The site on this PKD domain-containing protein poses a mixed chemical problem. Its β-strands and loops display aromatic rings alongside serine hydroxyls, a glutamate and an arginine, so an antibody Fv has to cover nonpolar surface while giving the polar groups it buries suitable partners.

Target sequence: MPRFPLPALRACTTCAVLLVGCQSPVAPVQSTATRPPAQPTQPTLSFEISGPSQIDTNGPFSWVAFAFGGSGQYQYRWDVTRQAGQQPITTSSERGLSLLVTDSDGDMVLRLTVTSGNQTRVESLAVRNCIGGCK

Starting Fv: VH: QVQLKESGPDLVQPSQTLSLTCTVSGFSPTSRMDHWVRQPPGKGLEWVGTLFSSGNTVYNSALKSRLSISRDTSKNQVFLKLSSLETEDTAMYYCTRSPFDGREESGFEYWGQGTSVTVSS VL: DIQMTQTTSSLSASLGDRVTFSCRASQDISNDLNWYQQKPDGTVKLLIFYTSSLASGVPSRFSGSGSGTDYSLTIANLEQEDFATYFCQQDDSFPFTFGSGTKLEIK

Modelled complex:
């Protein structure tokens, strides 16, 4: 049995022996109580990555996620790569990411994935390593 | 030394638009975030909104339909505009800054002295 | 939204005393908790960030502690300039929110 019984056209199995005409067409099923919307809605998940996009000196640097919307609770995943799409050289699940960067490190791409409720959002930040000068 | 100073009118009427300017002077570190905070008379501090270094903003939801925060980097100024003023918008208004300093967290490290705004007919 | 609760609206103490201020968050804020001092003239200053880190120029008689939802600010050896109002604030997530403040008064 389907969970959604179709209104049967049974009303037209009349009976009747003769003379019939009769039925008005069945109106389409409308579900007034099930206006889907209505997920009380979680606001759209968004976040900002706050931190440098260019590094000119050796030393520690940090990036911090500031999230809003979603369920109000957030899970974080940082993936640090040399190029977009490569396997990460460093990962983290904290809201902040701290890296020690030196002239022997190359450019980086920081990808942050934030999950909140049923929403997931991914953004990347390219970080240029200009220690010793950029070309 | 970083110094922040709020300026703008001290008396405004309901339905008008409040325009405040925060002027930042002294050593000018890169800003992580600039904030506006207000305090109604006899009450606590209320976060109004934040402007990121990217130029993106996040606003207090109760104010966001009337609120605009922006900056002019060439003059080192941050602005607050609050339209359709109500008497409940009477408060001391502060601008604040969270700088980049190599730490993950820094709080609202720099504060202006505040400017008093009265919304009254 | 994360509610920050400071249940004590005022404390009385004498010079040289030790006092402790309490702050509770409505959810775990992962130590993203700051303390501010507001002087009677309205001037506000950061004292403590990230639960226990002293802001620049803040005397060592100020200390912070806590984790999860429960946080404290302690002032040892109270001095005249310490009589002010103290606010906690979370910056774990937007909207950033402050406690209602605790006023420290001279006994």
């Amino acid at each position: 049995m389907p969970r959604f019984p179709l209104p049967a056209l049974r009303a037209c199995t009349t009976c009747a022996v003769l003379l019939v005409g009769c039925q008005s067409p069945v109106a389409p099923v409308q579900s007034t109580a099930t206006r889907p919307p209505a997920q009380p809605t979680q606001p759209t998940l968004s976040f900002e990555i706050s931190g440098p996009s260019q590094i000119d000196t050796n030393g520690p640097f940090s990036w911090v996620a500031f999230a809003f919307g979603g369920s109000g609770q957030y899970q974080y995943r940082w993936d640090v790569t040399r190029q977009a799409g490569q396997q990460p050289i460093t990962t983290s699940s904290e809201r902040g990411l701290s890296l020690l960067v030196t002239d022997s490190d190359g450019d980086m791409v920081l990808r942050l994935t934030v999950t909140s409720g049923n929403q997931t959002r991914v953004e990347s930040l390219a970080v240029r390593n200009c220690i010793g000068g950029c070309k | 030394q970083v110094q922040l100073k709020e300026s703008g009118p001290d008396l405004v009427q309901p339905s008008q638009t409040l325009s405040l300017t925060c002027t930042v002077s002294g050593f000018s570190p890169t800003s992580r975030m600039d904030h506006w905070v207000r305090q109604p008379p006899g009450k606590g501090l209320e976060w109004v909104g934040t402007l990121f270094s990217s130029g993106n903003t996040v606003y207090n939801s109760a104010l966001k339909s009337r609120l605009s925060i922006s900056r002019d980097t060439s003059k080192n100024q941050v602005f607050l505009k609050l339209s359709s003023l109500e008497t409940e918008d009477t408060a001391m208004y502060y601008c604040t800054r969270s700088p980049f300093d190599g730490r993950e967290e820094s709080g609202f490290e720099y504060w202006g002295q505040g400017t008093s705004v009265t919304v009254s007919s | 939204d994360i509610q920050m609760t400071q249940t004590t609206s005022s404390l009385s103490a004498s010079l040289g005393d030790r006092v402790t201020f309490s702050c509770r968050a409505s959810q775990d804020i992962s130590n993203d908790l700051n303390w501010y001092q507001q002087k009677p003239d309205g001037t506000v200053k950061l004292l403590i960030f990230y639960t226990s880190s002293l802001a620049s120029g803040v005397p060592s008689r100020f200390s912070g502690s806590g984790s999860g939802t429960d946080y404290s600010l302690t002032i040892a050896n109270l001095e005249q300039e310490d009589f002010a109002t103290y606010f906690c604030q979370q910056d774990d997530s937007f909207p950033f929110t402050f406690g209602s403040g605790t006023k420290l008064e001279i006994k």

Every binding outcome here is a prediction drawn from a computed structure, and nothing is measured. HC and LC mark the binder's heavy and light chains, each numbered sequentially. The starting Fv serves as the current lead until a design improves on it.

## Design 1: HC Phe52→His

The binder with HC Phe52→His should bind the target far less avidly than the current lead. In the lead, this CDR-H2 phenylalanine rests against target Glu48 and Phe66. Histidine keeps a flat ring but is smaller and more polar, which probably makes it a poorer neighbor for target Phe66. The variant cannot be placed reliably on the target, so that reading rests on the old contacts alone.

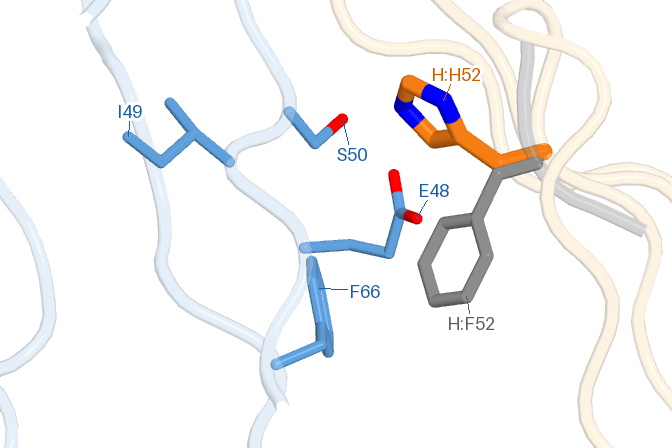
HC Phe52→His is overlaid on the lead's pose, with the old side chain in gray, the new one in orange and target Glu48, Ile49, Ser50 and Phe66 in blue. Here and below, any dashes link polar atoms that lie close in one sampled model; the discussion ignores those that don't recur across predictions.

## Design 2: HC Phe52→Arg and Ser54→Asn

All told, the HC Phe52→Arg, Ser54→Asn variant is predicted to bind much more weakly. Both positions face target Glu48, to which HC Ser54 donates a hydrogen bond. Arginine could in principle pair with that carboxylate, but it removes the ring beside target Phe66, and asparagine changes the donor's reach. No dependable binding geometry emerges, and the two effects cannot be separated.

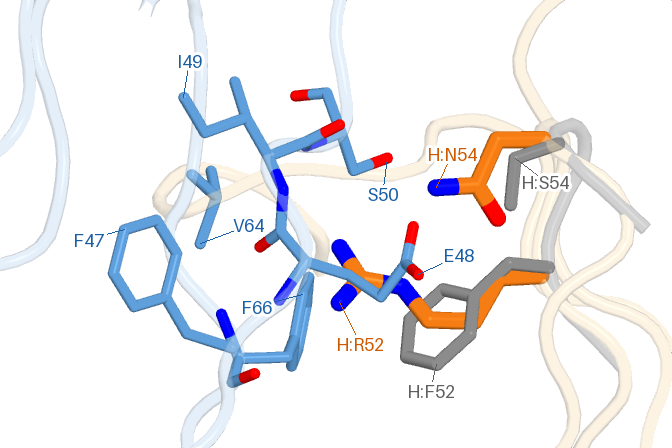
HC Phe52→Arg and Ser54→Asn are laid onto the lead's pose near target Glu48, Ser50 and Phe66.

## Design 3: HC Met33→Leu and Phe52→Arg

Incorporating HC Met33→Leu and Phe52→Arg is expected to reduce affinity sharply. HC Met33 in CDR-H1 joins HC Phe52 against target Phe66, so this design alters two sides of the same nonpolar contact. Branched leucine may fit less readily than flexible methionine, although the new contacts are uncertain and the arginine alone could account for the loss.

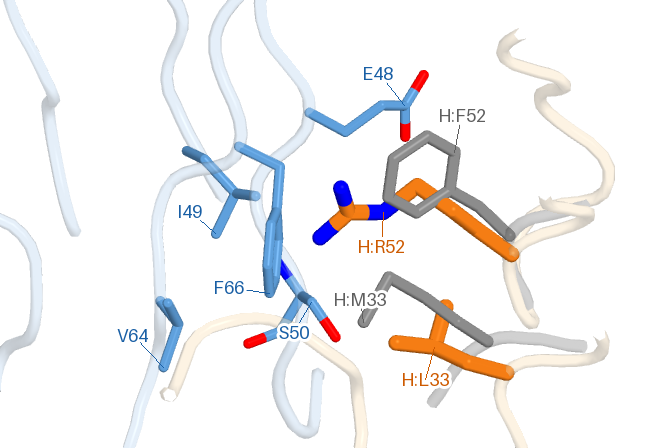
HC Met33→Leu and Phe52→Arg are superimposed on the lead's pose beside target Glu48, Val64 and Phe66.

## Design 4: HC Ser54→Asn and LC Ser93→Pro

With HC Ser54→Asn and LC Ser93→Pro, the binder should hold the target less avidly than the current lead. LC Ser93 only grazes target Tyr74, but proline there removes a backbone NH and constrains CDR-L3. The asparagine may meanwhile disturb the hydrogen bond to target Glu48. The modeled complex is too uncertain to distinguish these explanations.

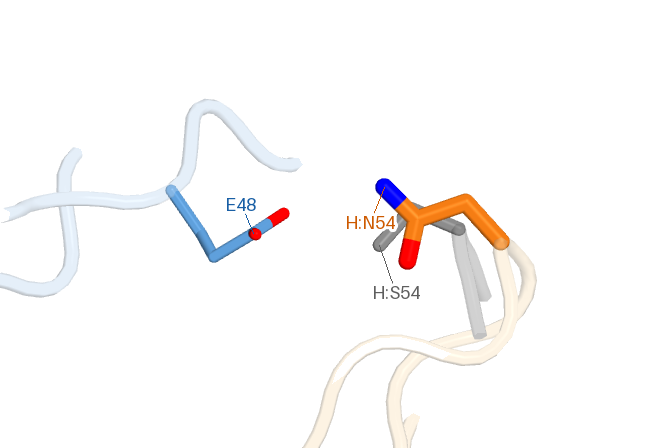
HC Ser54→Asn is shown on the lead's pose with target Glu48.

## Design 5: HC Arg32→Leu and Ser54→Trp

The HC Arg32→Leu, Ser54→Trp variant is computed to bind far more weakly. HC Arg32 in CDR-H1 lies against target Ser50 and hydrogen-bonds to it, a bond that a leucine side chain cannot make. Tryptophan puts a bulky ring where a small hydroxyl meets target Glu48. Either change could spoil a polar contact, and the variant finds no convincing placement.

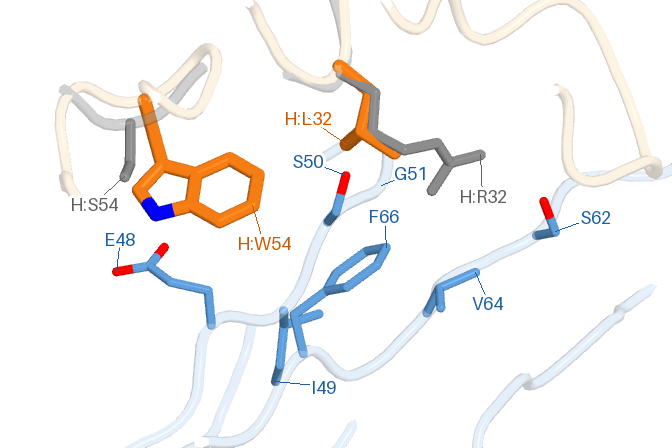
HC Arg32→Leu and Ser54→Trp are overlaid on the lead's pose near target Glu48, Ser50 and Phe66.

## Design 6: HC Ser54→Asp and Glu104→Ser

Introducing HC Ser54→Asp and Glu104→Ser is predicted to cut affinity steeply. HC Glu104 in CDR-H3 makes only glancing contact with target Ser62, while the aspartate replaces a hydrogen-bond donor with a negative charge next to target Glu48. Repulsion is a plausible cause, but the substitutions are not tested separately and their contacts remain unresolved.

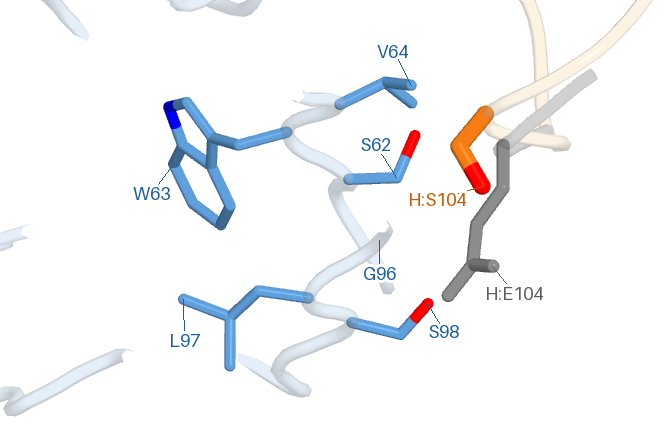
HC Glu104→Ser is laid onto the lead's pose among target Ser62, Val64, Leu97 and Ser98.

## Design 7: HC Ser54→Pro

The binder with HC Ser54→Pro should bind much less avidly than the current lead. Proline has no hydroxyl to offer target Glu48 and may also bend CDR-H2 out of shape. No trustworthy complex is available to show which matters more, but here the loss traces to this position alone.

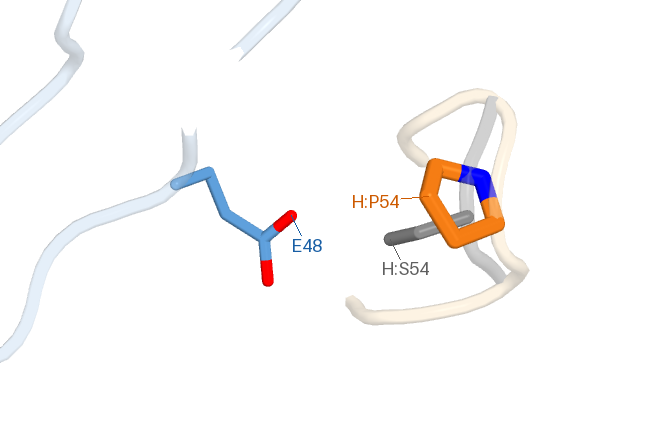
HC Ser54→Pro is superimposed on the lead's pose next to target Glu48.

## Design 8: HC Asn56→Leu and LC Asp32→Leu

Overall, the variant with HC Asn56→Leu and LC Asp32→Leu is expected to bind more weakly. In the lead, HC Asn56 touches and hydrogen-bonds to target Glu48, and LC Asp32 in CDR-L1 forms a salt bridge with target Arg95. Leucines would probably leave those charges less well satisfied, though the variant's placement is unclear. The starting Fv remains the lead.

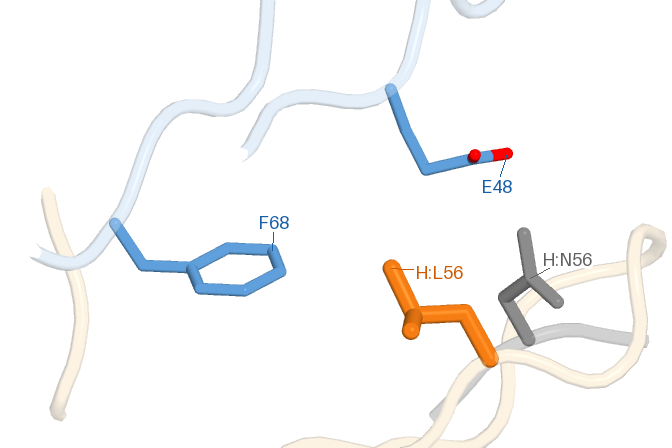
HC Asn56→Leu is shown with target Glu48 and Phe68.

## Design 9: HC Gly102→Pro

Incorporating HC Gly102→Pro is predicted to boost affinity greatly. The glycine in CDR-H3 merely brushes target Ser62, whereas the proline ring settles against target Pro52 and Phe61. Elsewhere, target Arg3 gains a salt bridge with LC Asp32, and LC Tyr50 contacts that arginine and hydrogen-bonds to its backbone. Proline likely helps by adding nonpolar surface and stiffening a flexible loop. This design becomes the current lead.

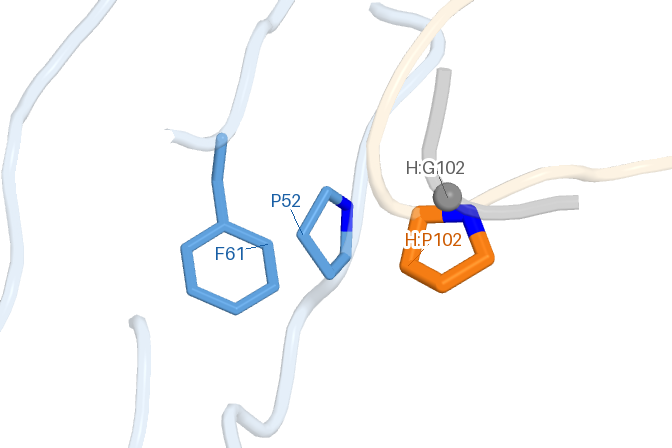
HC Gly102→Pro appears beside target Pro52 and Phe61, with the old binder laid onto the new pose.

## Design 10: HC Asp101→Ser and LC Asp32→Tyr

The binder with HC Asp101→Ser and LC Asp32→Tyr should bind more avidly than the current lead. HC position 101 has no consistent target contact before or after. LC position 32 trades salt bridges with target Arg3 and Arg95 for tyrosine packing against Arg95, a pairing that suits arginine's flat, charged group.

The backbone of HC Arg103 gains a hydrogen bond to target Ser62, and HC Glu105 reaches target Phe66. LC Tyr50 releases target Arg3, and LC Asp92 loses its salt bridge to target Arg95. Neither substitution can take sole credit, and both carry forward.

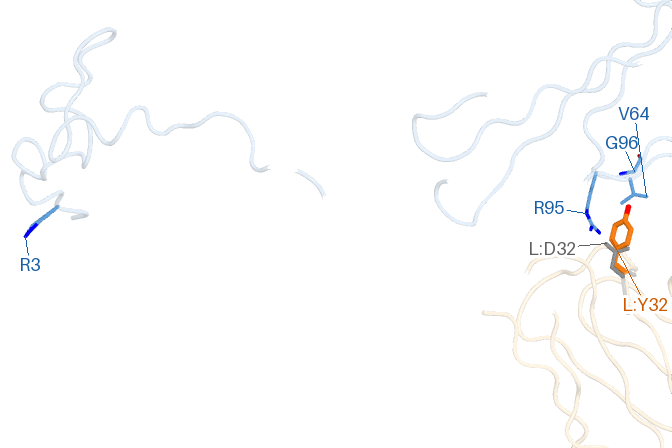
LC Asp32→Tyr is shown with target Arg3, Val64, Arg95 and Gly96.

## Design 11: HC Arg32→Tyr and Phe100→Val

All told, the HC Arg32→Tyr, Phe100→Val variant is modeled as binding more weakly. The arginine hydrogen-bonds to target Ser50 and lies against Ser50 and Phe66, but the tyrosine finds no lasting partner. The smaller valine keeps the phenylalanine's contact with target Gly51 and loses Pro52. The binder shifts, restoring the salt bridge from LC Asp92 to target Arg95 while losing CDR-H3 hydrogen bonds to target Pro60 and Ser62. Both substitutions may contribute, and neither is kept.

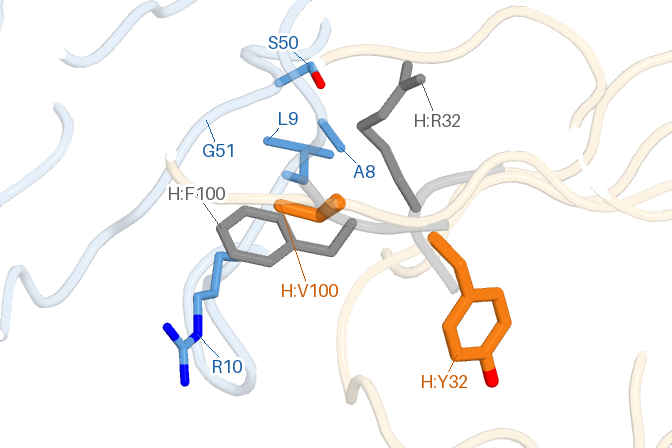
HC Arg32→Tyr and Phe100→Val appear with target Leu9, Arg10, Ser50 and Gly51, with the old binder laid onto the new pose.

## Design 12: LC Phe94→Leu

Introducing LC Phe94→Leu is expected to reduce affinity. This CDR-L3 position still contacts target Phe66 and Phe68 and adds a backbone-to-backbone hydrogen bond with target Ala67. As the binder moves, HC Arg32 loses its hydrogen bond to target Ser50 and HC Phe52 leaves target Phe68, while new HC contacts form at target Glu48, Pro60 and Ser62. These mixed changes do not clearly explain the result. The lead is unchanged.

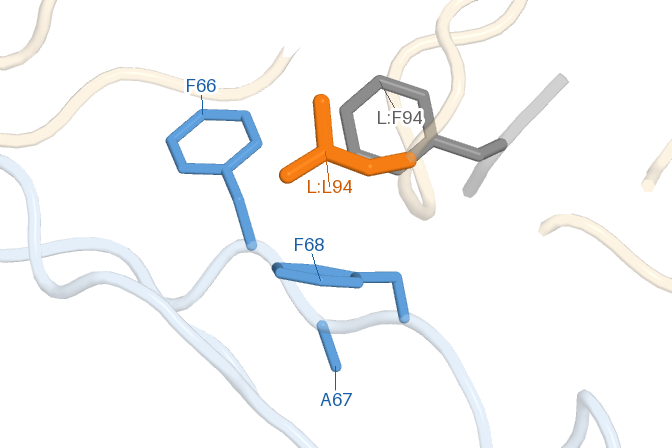
LC Phe94→Leu is shown beside target Phe66, Ala67 and Phe68.

## Design 13: HC Arg103→Ser

With HC Arg103→Ser, the binder should bind less avidly than the current lead. This CDR-H3 arginine hydrogen-bonds to target Thr57 and the backbone of Asn58 and Pro60, rests on Phe61, and bonds to Ser62 through its own backbone. Serine only skims target Phe61 and Ser62, and is probably too short to sustain that network. The arginine stays.

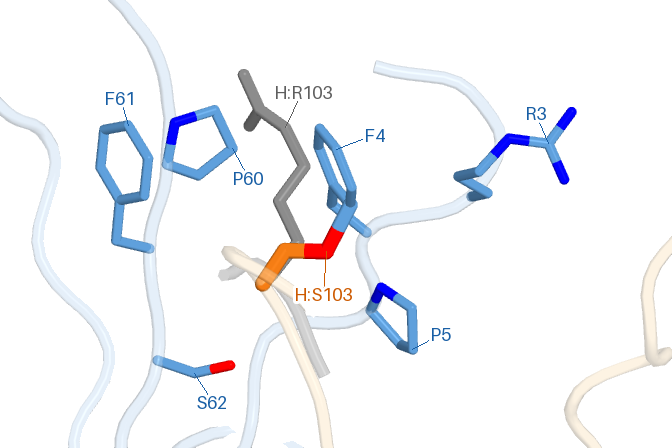
HC Arg103→Ser appears near target Pro60, Phe61 and Ser62, with the old binder laid onto the new pose.

## Design 14: HC Phe52→Gln and LC Tyr32→Phe

The variant with HC Phe52→Gln and LC Tyr32→Phe is predicted to bind far more weakly. Glutamine removes a ring that now contacts target Glu48, Phe66 and Phe68, while the LC substitution removes only a hydroxyl from the ring against target Arg95. No reliable complex results. Earlier designs make HC position 52 the likelier cause, though it is not isolated here. Neither substitution is retained.

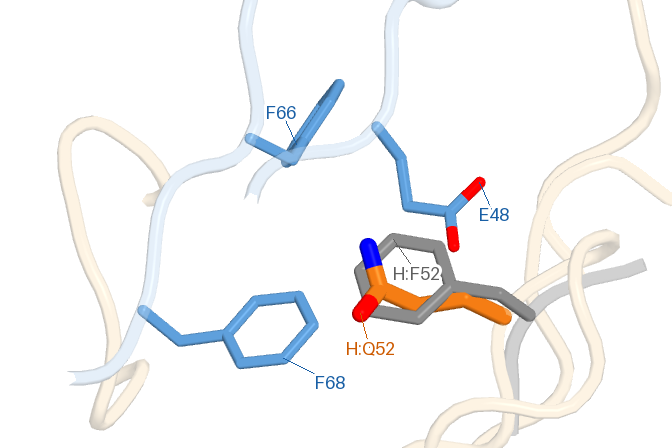
HC Phe52→Gln is overlaid on the lead's pose with target Glu48, Phe66 and Phe68.

## Design 15: LC Asp92→Tyr and Phe94→Leu

Incorporating LC Asp92→Tyr and Phe94→Leu is predicted to boost affinity. LC Tyr92 keeps the backbone hydrogen bond to target Arg95, and also lies against target Gln73 and Tyr74, hydrogen-bonding to the former and to the backbone of the latter. LC Leu94 gives up target Phe66, retains Phe68 and pairs backbones with Ala67.

The binder shifts again: among other changes, HC Ser53 bonds to the backbone of target Gly51, and HC Pro102 leaves target Pro52. Since the leucine alone is unfavorable, the tyrosine probably drives the gain, possibly in cooperation with it. Both carry forward.

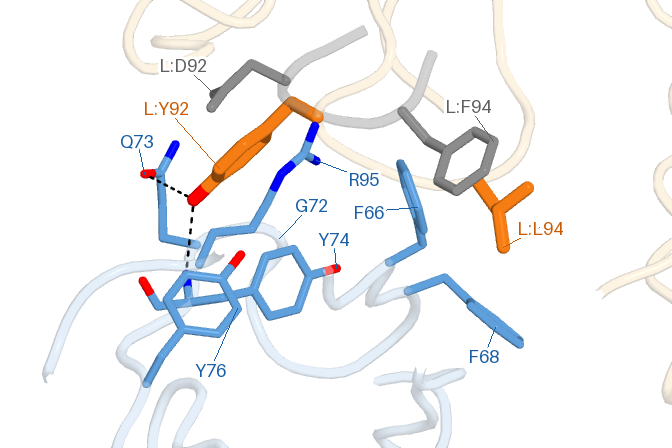
LC Asp92→Tyr and Phe94→Leu are shown with target Phe66, Phe68, Gln73, Tyr74 and Arg95.

## The final lead

Design 15 is the best overall and is predicted to bind far more strongly than the starting Fv. It carries HC Asp101→Ser and Gly102→Pro, together with LC Asp32→Tyr, Asp92→Tyr and Phe94→Leu.

Final Fv: VH: QVQLKESGPDLVQPSQTLSLTCTVSGFSPTSRMDHWVRQPPGKGLEWVGTLFSSGNTVYNSALKSRLSISRDTSKNQVFLKLSSLETEDTAMYYCTRSPFSPREESGFEYWGQGTSVTVSS VL: DIQMTQTTSSLSASLGDRVTFSCRASQDISNYLNWYQQKPDGTVKLLIFYTSSLASGVPSRFSGSGSGTDYSLTIANLEQEDFATYFCQQDYSLPFTFGSGTKLEIK

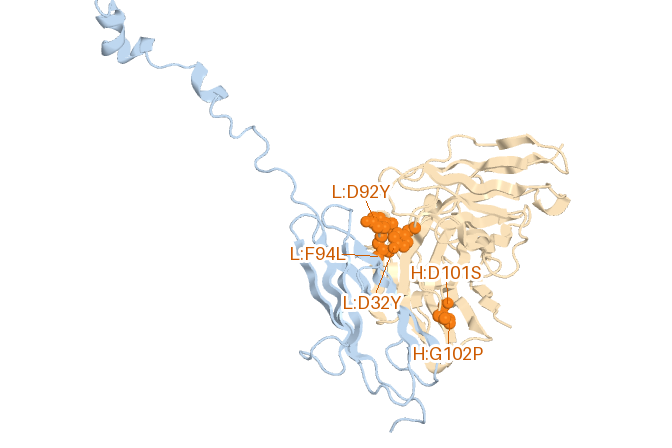
The final complex has the target in pale blue, the binder in pale orange and the side chains that differ from the start as orange spheres.

## What the target wants

The predictions favor nonpolar cover for target Phe66 and Phe68, supplied by HC Met33, Phe52 and Val58 and LC Leu94 and Phe96. Beside it, they favor small neutral donors, HC Ser54 and Asn56, at target Glu48. CDR-H3 does best with proline at HC 102 and arginine at HC 103, although that arginine is not among the final model's main contacts. HC Arg32 and Phe100, tested here as a pair, are worth keeping along target Ser50 to Pro52. Tyrosines at LC 32 and 92, each introduced with another substitution, appear to suit target Arg95 and the Gln73–Tyr74 loop.

The predictions disfavor polar or charged replacements for HC Phe52, proline at HC 54, serine at HC 103 and leucine at LC 94 without the accompanying LC Tyr92. Combinations that bring extra bulk, negative charge or leucine to the donor positions facing target Glu48 are also best avoided.